# Designing a minibinder for holo-[acyl-carrier-protein] synthase

The target is holo-[acyl-carrier-protein] synthase from Bacillota, the enzyme that attaches a phosphopantetheine arm to acyl carrier protein. The site considered here is mostly helical, with a stretch of strand and some loop residues, and it presents both charged and nonpolar side chains.

Target sequence: MLLVGVDITEISRIERAATRTPRFLKRVYTESELSYCYSKKNPYPSLAARWAAKEAFHKLHPRLSSQVRFTEVEVGVGPGGKPELNLYGGAREKAWEVELREIDVSLSHTRENAIAVVVARIG

Starting minibinder, 64 residues: EPLAREISEAEARRALAEGEIIQENPNAAGDSTLYKFLDPEGDFMSLRADKDASGNWSYVLREL

Here is the predicted structure of the unmutated complex.
Amino acid sequence: MLLVGVDITEISRIERAATRTPRFLKRVYTESELSYCYSKKNPYPSLAARWAAKEAFHKLHPRLSSQVRFTEVEVGVGPGGKPELNLYGGAREKAWEVELREIDVSLSHTRENAIAVVVARIG
Amino acid sequence: EPLAREISEAEARRALAEGEIIQENPNAAGDSTLYKFLDPEGDFMSLRADKDASGNWSYVLREL
């Protein structure tokens, strides 16, 4: 069975949070995500896309909608630059409990919005 | 406090009005909404508003 989560996020909301409240970045993003996003001339579309991916993950299944920390759902960069999801701690445990198997992610953005789609097989 | 805390509707309204809302996620049925926001001190928070079968709302605040 396939599960799908989707989220669209205003880039300007992420930009405001990140610039006004530096603590926001450490609470939402892993060091690897921050390193990747801030290597870009404009980090905010990439930050917003990663927020959207974390939100989309929470929408896959009712048991993932709470008690999963944002830093436990990491958008990594796989072969050929393709995004991938890495799960840690509580997120990994809950994914195992609900039997999530093949998880994939796609990211896109416009000038104003970022979107992420997460798909997973549940077994 | 690290644990989730049930709060009154008045407290919930104040938290959202004073905070900077980043995301609002209602469910399709319209009986549950999850807010993610920054409070005035810059702490990352969630607020889940749920409506029961009798139409009464409850609110759970959690630091993320």

All structures and binding effects described here are computed, not measured. Each variant is made from the working design, the best one so far, and compared with it.

## 1. Q23W/N25W/E41V

The starting design has no reliable placement on the target, so binder Gln23 and Asn25 in strand 2, and Glu41 in a loop, have no assignable partners. What does making them more hydrophobic do?

Prediction: The effect is negative, and the starting design stays. The variant's placement is also uncertain, so contacts cannot explain the result.

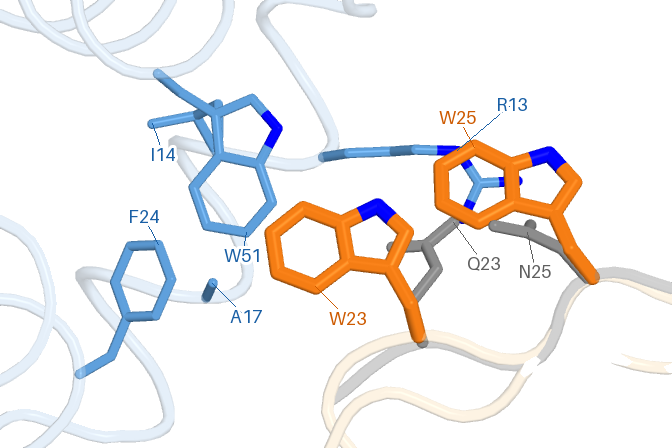
Q23W and N25W near target Phe24 and Trp51, with the old binder laid onto the new pose; old side chains are gray, new ones orange and target residues blue. Dashes in these pictures mark polar contacts in a single prediction; the text counts only contacts that most of the models share.

## 2. E63Q

Binder Glu63, in strand 5, likewise has no defined partner. Does removing its charge matter?

Prediction: The substitution is tolerated, with essentially no change, and is not kept. How the binder sits remains unresolved.

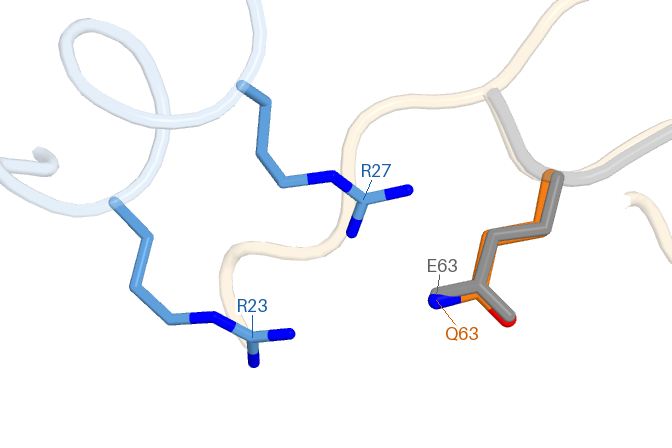
E63Q, with target Arg23 and Arg27.

## 3. K36F

Binder Lys36 lies in strand 3, also without assignable contacts. What follows when an aromatic ring replaces its flexible, charged side chain?

Prediction: The variant comes out ahead and becomes the working design. The binder now has a well-defined position, with Phe36 against target Trp51, Glu55 and Phe70. The ring probably anchors it by covering aromatic surface that suits lysine poorly.

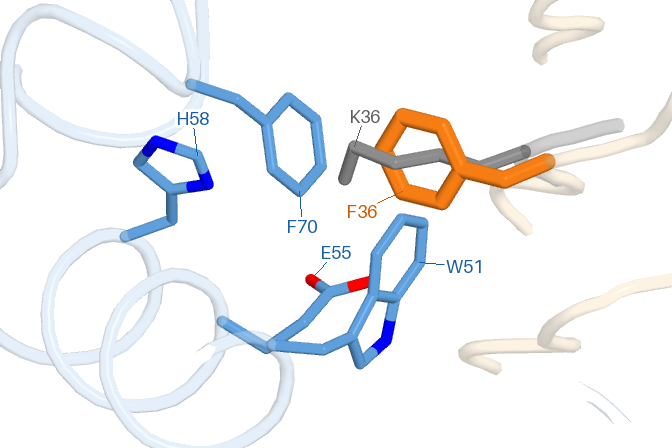
K36F, with target Trp51, Glu55, His58 and Phe70.

## 4. I22W

Binder Ile22, in strand 2, rests against target Ala17, Phe24 and Trp51. How does a larger hydrophobic residue fare here?

Prediction: Tryptophan is strongly disfavored by the calculation and is dropped. The binder can no longer be placed reliably, which suggests that the indole is too bulky for the space isoleucine fills.

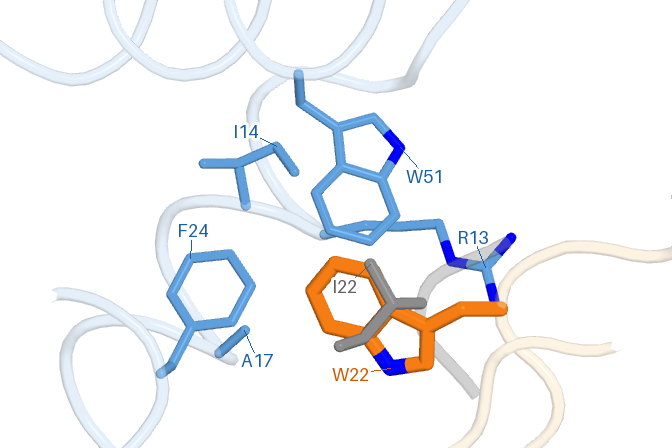
I22W, with target Ala17, Phe24 and Trp51.

## 5. F36I

Binder Phe36 contacts target Trp51, Glu55 and Phe70. Can isoleucine, also nonpolar, do the same job?

Prediction: This is a much poorer predicted binder, so Phe36 stays. The defined binding arrangement disappears. Since neither lysine nor isoleucine supports it, the position seems to need the size or flat face of a ring.

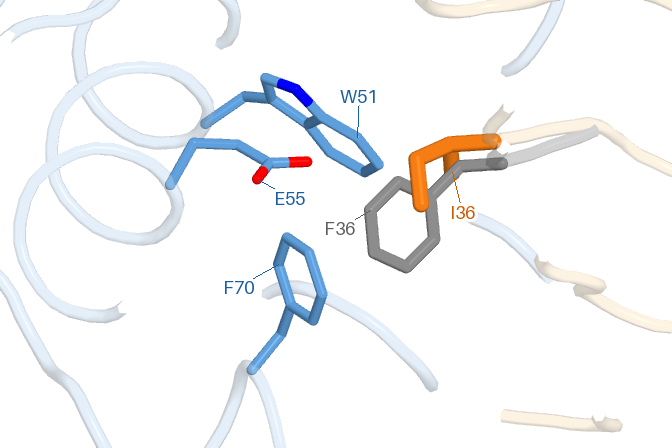
F36I, with target Trp51, Glu55 and Phe70.

## 6. Q23N

Binder Gln23 forms hydrogen bonds with target Asp7, Thr9 and Trp51. What happens when its amide sits on a side chain one carbon shorter?

Prediction: The variant comes out behind and is set aside. Asn23 hydrogen-bonds to target Asp7 and Glu55 and lies against Trp51, but binder Leu38, Asp39 and Pro40 lose their contacts with target Arg20. The shorter reach may shift the binder at the expense of that region.

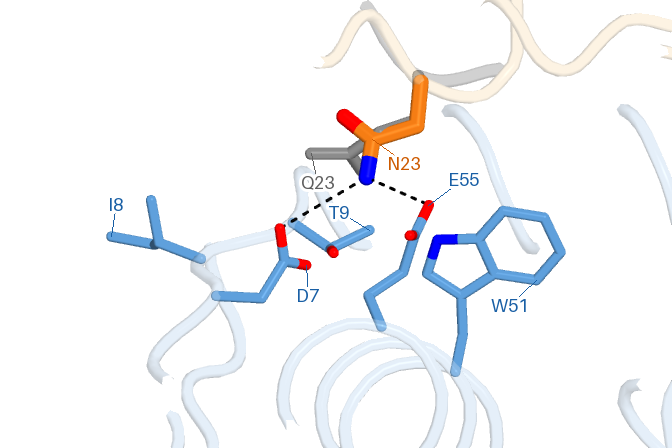
Q23N, with target Asp7, Thr9, Trp51 and Glu55.

## 7. E20M/Y35W/L64H

Binder Glu20, in strand 2, forms salt bridges with target Arg16 and Arg20. Binder Tyr35, in strand 3, has no persistent target contact, and the terminal Leu64 hydrogen-bonds to target Arg27 through its backbone. What is the effect of replacing all three?

Prediction: The effect is positive, and all three substitutions are carried forward. Met20 lies against target Arg16 and Arg20, Trp35 still has no regular partner, and His64 keeps the backbone bond. Binder Asp39 loses its backbone bond to target Arg20. Methionine may suit the hydrocarbon stems of the arginines, but no substitution can be credited individually.

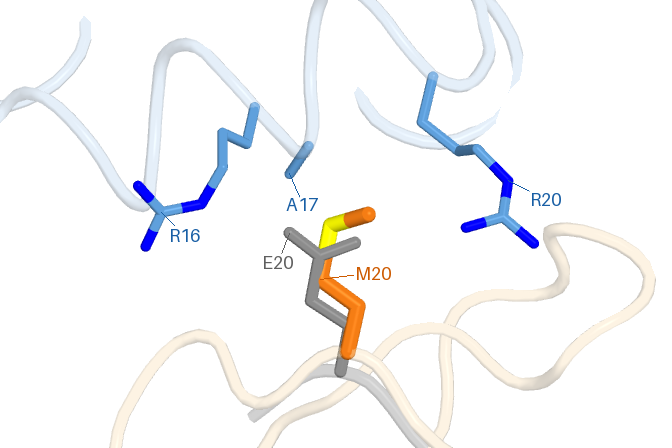
E20M, with target Arg16, Ala17 and Arg20.

## 8. F44I

Binder Phe44, in strand 4, touches target Phe24, Val28, Trp51 and Phe70. How does isoleucine compare with this ring?

Prediction: It is tolerated, leaving the design about level, and Phe44 is retained. Ile44 contacts target Phe24 and Arg27, while binder His64 picks up target Phe70. Binder Asn25, Leu38 and Pro40 lose contacts with target Glu55, Phe24 and Arg20, respectively. The interface appears able to rearrange around a different hydrophobic shape here.

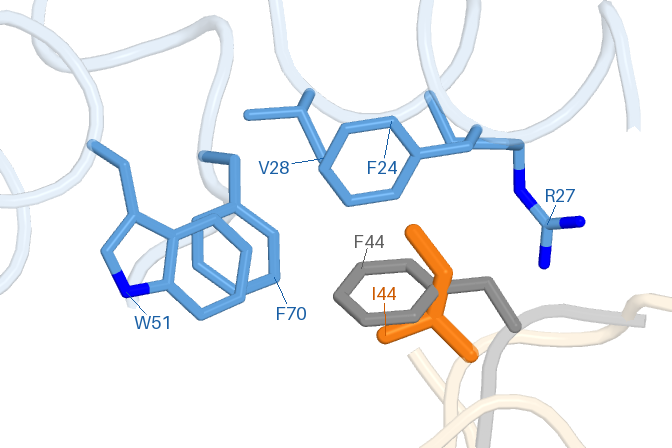
F44I, with target Phe24, Arg27, Val28, Trp51 and Phe70.

## 9. I21E/I22W/F44V

Binder Ile21, in strand 2, makes a backbone hydrogen bond to target Arg13, while binder Ile22 and Phe44 both touch target Phe24 and Trp51. What comes of adding a charge at 21, enlarging 22 and shrinking 44?

Prediction: The combination is highly damaging and is discarded. No dependable binding arrangement remains. I22W was already very damaging alone and could account for this; a smaller residue at 44 does not rescue it in this combination.

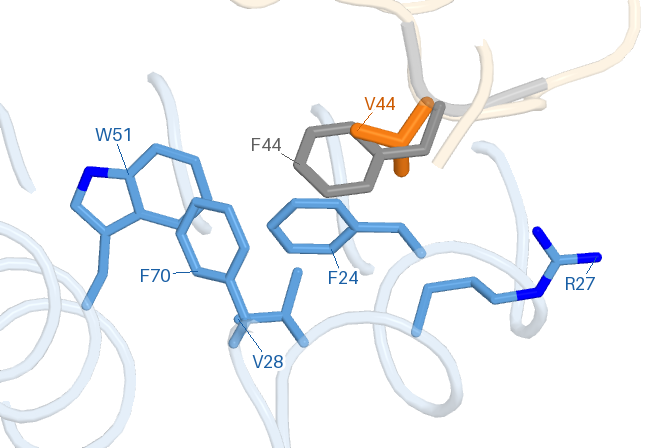
F44V, with the variant laid onto the earlier design's pose beside target Phe24, Val28, Trp51 and Phe70.

## 10. R48P

Binder Arg48, in strand 4, makes no consistent contact with the target. Does proline there make a difference?

Prediction: The calculation disfavors it, and Arg48 stays. Pro48 has no consistent contact either, so the interface offers no direct explanation. Proline lacks a backbone NH and restricts backbone angles, so it may distort the binder's sheet.

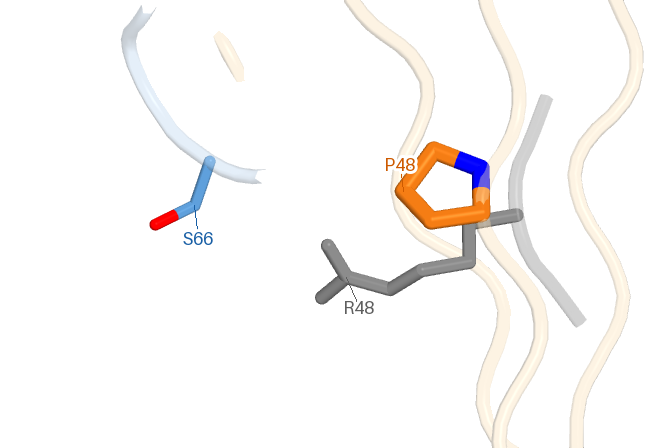
R48P, with target Ser66.

## 11. Q23T

In the current working design, binder Gln23 hydrogen-bonds to target Asp7 and Trp51. How does the small, branched threonine perform?

Prediction: The variant is a poorer predicted binder and is not kept. Thr23 touches target Trp51 and hydrogen-bonds to Glu55, but not to Asp7. Binder Asn25 gains a bond to target Lys59, whereas binder Leu38 and Pro40 lose target Arg20, and binder Phe44 loses target Phe24. A short side chain again seems to cost contacts elsewhere.

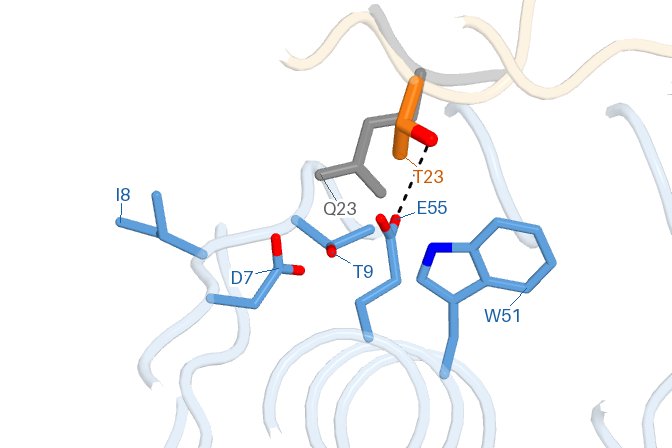
Q23T, with target Asp7, Trp51 and Glu55.

## 12. Q23N

Asparagine again replaces binder Gln23, the partner of target Asp7 and Trp51. What does it do now that E20M/Y35W/L64H is present?

Prediction: It comes out far behind, and Gln23 remains. Asn23 bonds to target Asp7 and Glu55, and binder Asn25 to target Lys59, but binder Leu38 and Pro40 again separate from target Arg20. The recurring loss supports the idea that reach matters, though it does not explain the larger penalty this time.

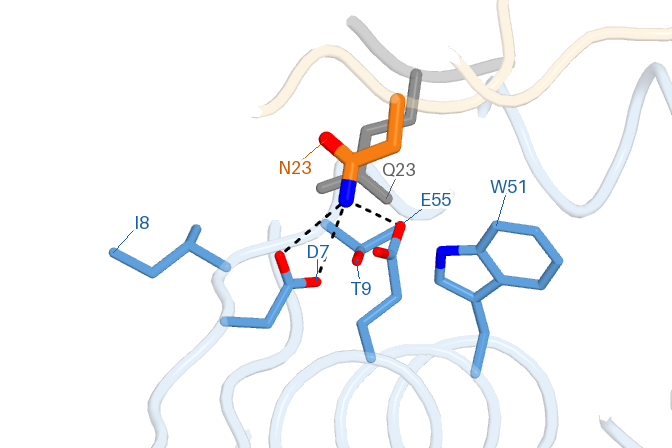
Q23N, with target Asp7, Ile8, Thr9, Trp51 and Glu55.

## 13. I22V/D43R/F44D

Binder Ile22 and Phe44 cover the nonpolar patch around target Phe24 and Trp51, and binder Asp43, in strand 4, forms a salt bridge with target Arg23. What if 22 is trimmed, 43 reverses charge and 44 becomes acidic?

Prediction: The effect is strongly negative, and the working design stands. The binder has no clear position on the target. Arg43 could repel target Arg23, Asp44 would put a charge against nonpolar surface, and Val22 could leave a gap, but their contributions cannot be separated.

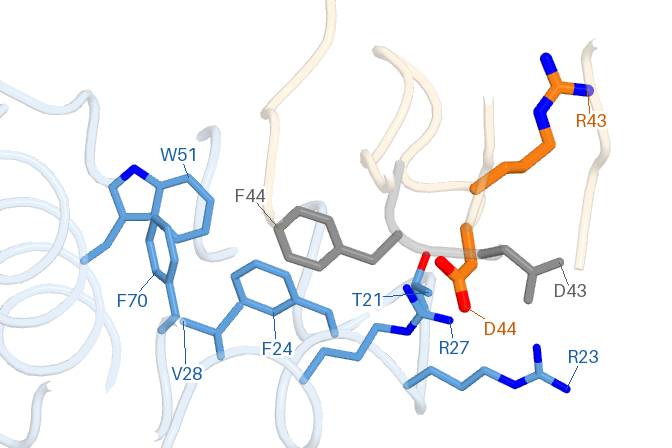
F44D and D43R, with target Arg23, Phe24, Trp51 and Phe70.

## 14. G42W

Binder Gly42, in strand 4, only grazes target Arg20, Thr21 and Arg23. What does a large side chain do in this spot?

Prediction: Tryptophan is severely damaging and is rejected. The model no longer settles on a binding arrangement. Light contact need not mean free space: glycine may allow a close approach, or a backbone shape, that tryptophan cannot.

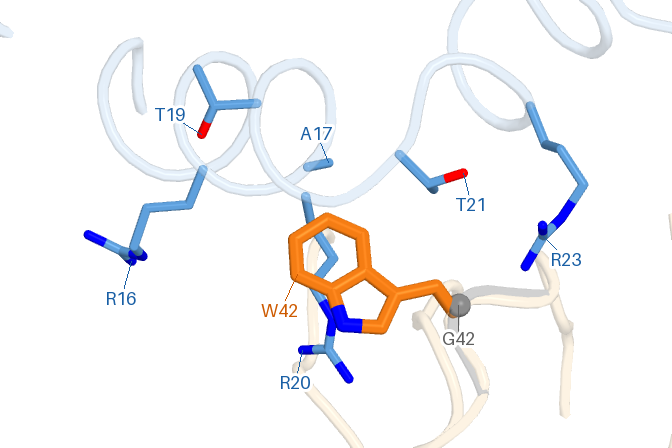
G42W, with the variant laid onto the earlier design's pose near target Arg20, Thr21 and Arg23.

## 15. I22V/L38F/F44L

Binder Leu38, in strand 3, contacts target Ala17, Arg20 and Phe24, sharing Phe24 with binder Ile22 and Phe44. What happens when all three stay hydrophobic but change size?

Prediction: The variant is heavily disfavored and is not adopted. Its placement becomes uncertain, suggesting that this cluster depends on shape as well as hydrophobicity. Because F44I was tolerated, I22V and L38F are the likelier causes, although neither is tested alone.

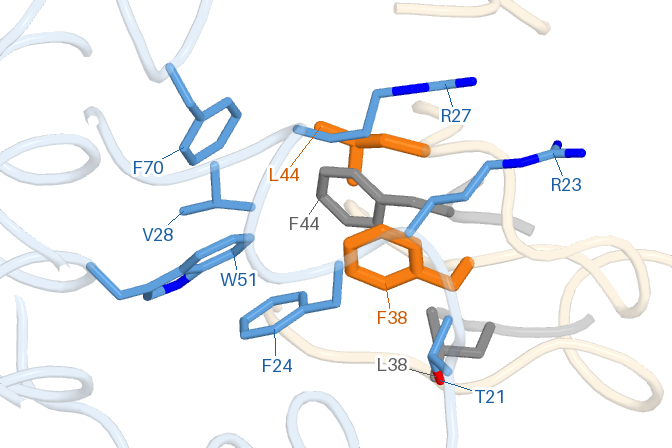
L38F and F44L, with target Phe24, Val28, Trp51 and Phe70.

## 16. I21Y

Binder Ile21 engages target Arg13 through a backbone hydrogen bond. Does changing its side chain to tyrosine matter?

Prediction: The variant comes out behind, so Ile21 stays. Tyr21 rests against target Arg13, but the backbone bond is gone. Isoleucine, which favors strand geometry, may help hold the backbone where that bond can form.

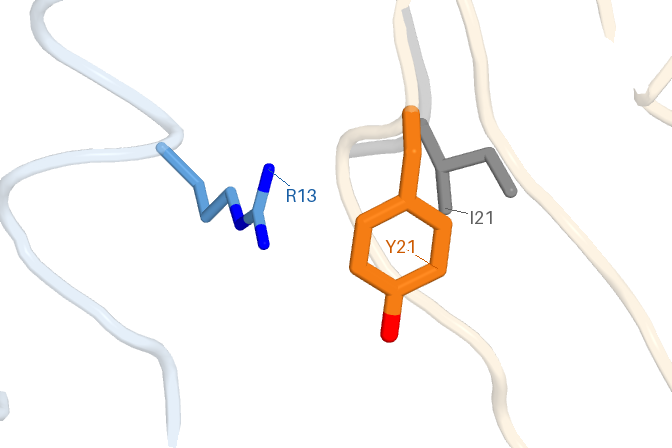
I21Y, with target Arg13.

## 17. Q23K

Binder Gln23 offers a neutral amide to target Asp7 and Trp51. How does a positively charged lysine fare in its place?

Prediction: Lysine is strongly advantageous and joins the working design. Lys23 forms salt bridges with target Asp7 and Glu55, hydrogen-bonds to the backbone of Ile8 and lies along Trp51. It probably supplies the reach that asparagine and threonine lack, together with a charge that complements both acids. These gains apparently outweigh the nearby positive charge of target Lys59.

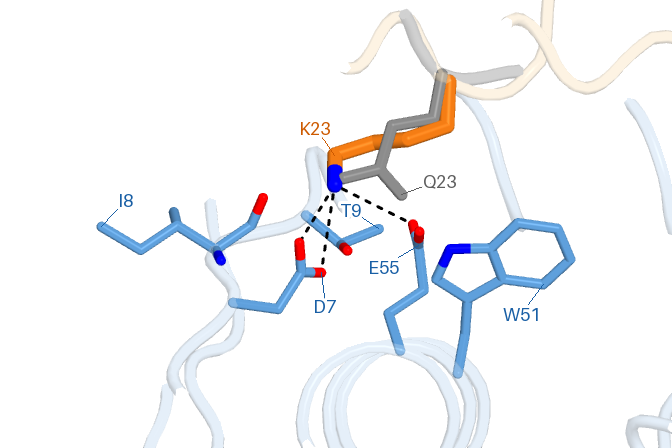
Q23K, with target Asp7, Ile8, Trp51 and Glu55.

## The resulting design

The best design overall is variant 17, which carries E20M/Q23K/Y35W/K36F/L64H. It is a far better predicted binder than the starting design, and its interface is modelled with confidence.

Final sequence: EPLAREISEAEARRALAEGMIIKENPNAAGDSTLWFFLDPEGDFMSLRADKDASGNWSYVLREH

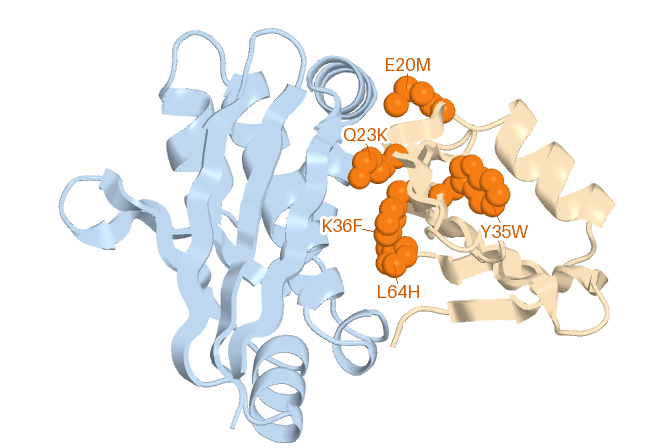
The whole final complex, with the target pale blue, the binder pale orange and the side chains that differ from the start as orange spheres.

## What this target wants from a binder

The predictions favor a closely fitted hydrophobic cluster over target Ala17, Phe24, Val28, Trp51 and Phe70. At binder position 36, the phenylalanine ring is preferred to lysine or isoleucine. Binder Ile22 and Leu38 supply medium-sized aliphatic side chains, and position 44 accepts phenylalanine or isoleucine.

Beside this cluster, the calculation favors a long, positive side chain at binder position 23, where lysine spans target Asp7 and Glu55. The target's arginines are met in several ways: binder Met20 lies against Arg16 and Arg20, binder Asp43 pairs with Arg23, and the backbones of binder Ile21 and His64 bond to Arg13 and Arg27. Met20, Trp35 and His64 are supported only as a group.

The predictions argue against tryptophan at binder positions 22 and 42, short polar residues at 23, tyrosine at 21 and proline at 48. They also disfavor the combinations that resize several cluster residues at once, or that put a charge in the cluster while reversing the one at position 43.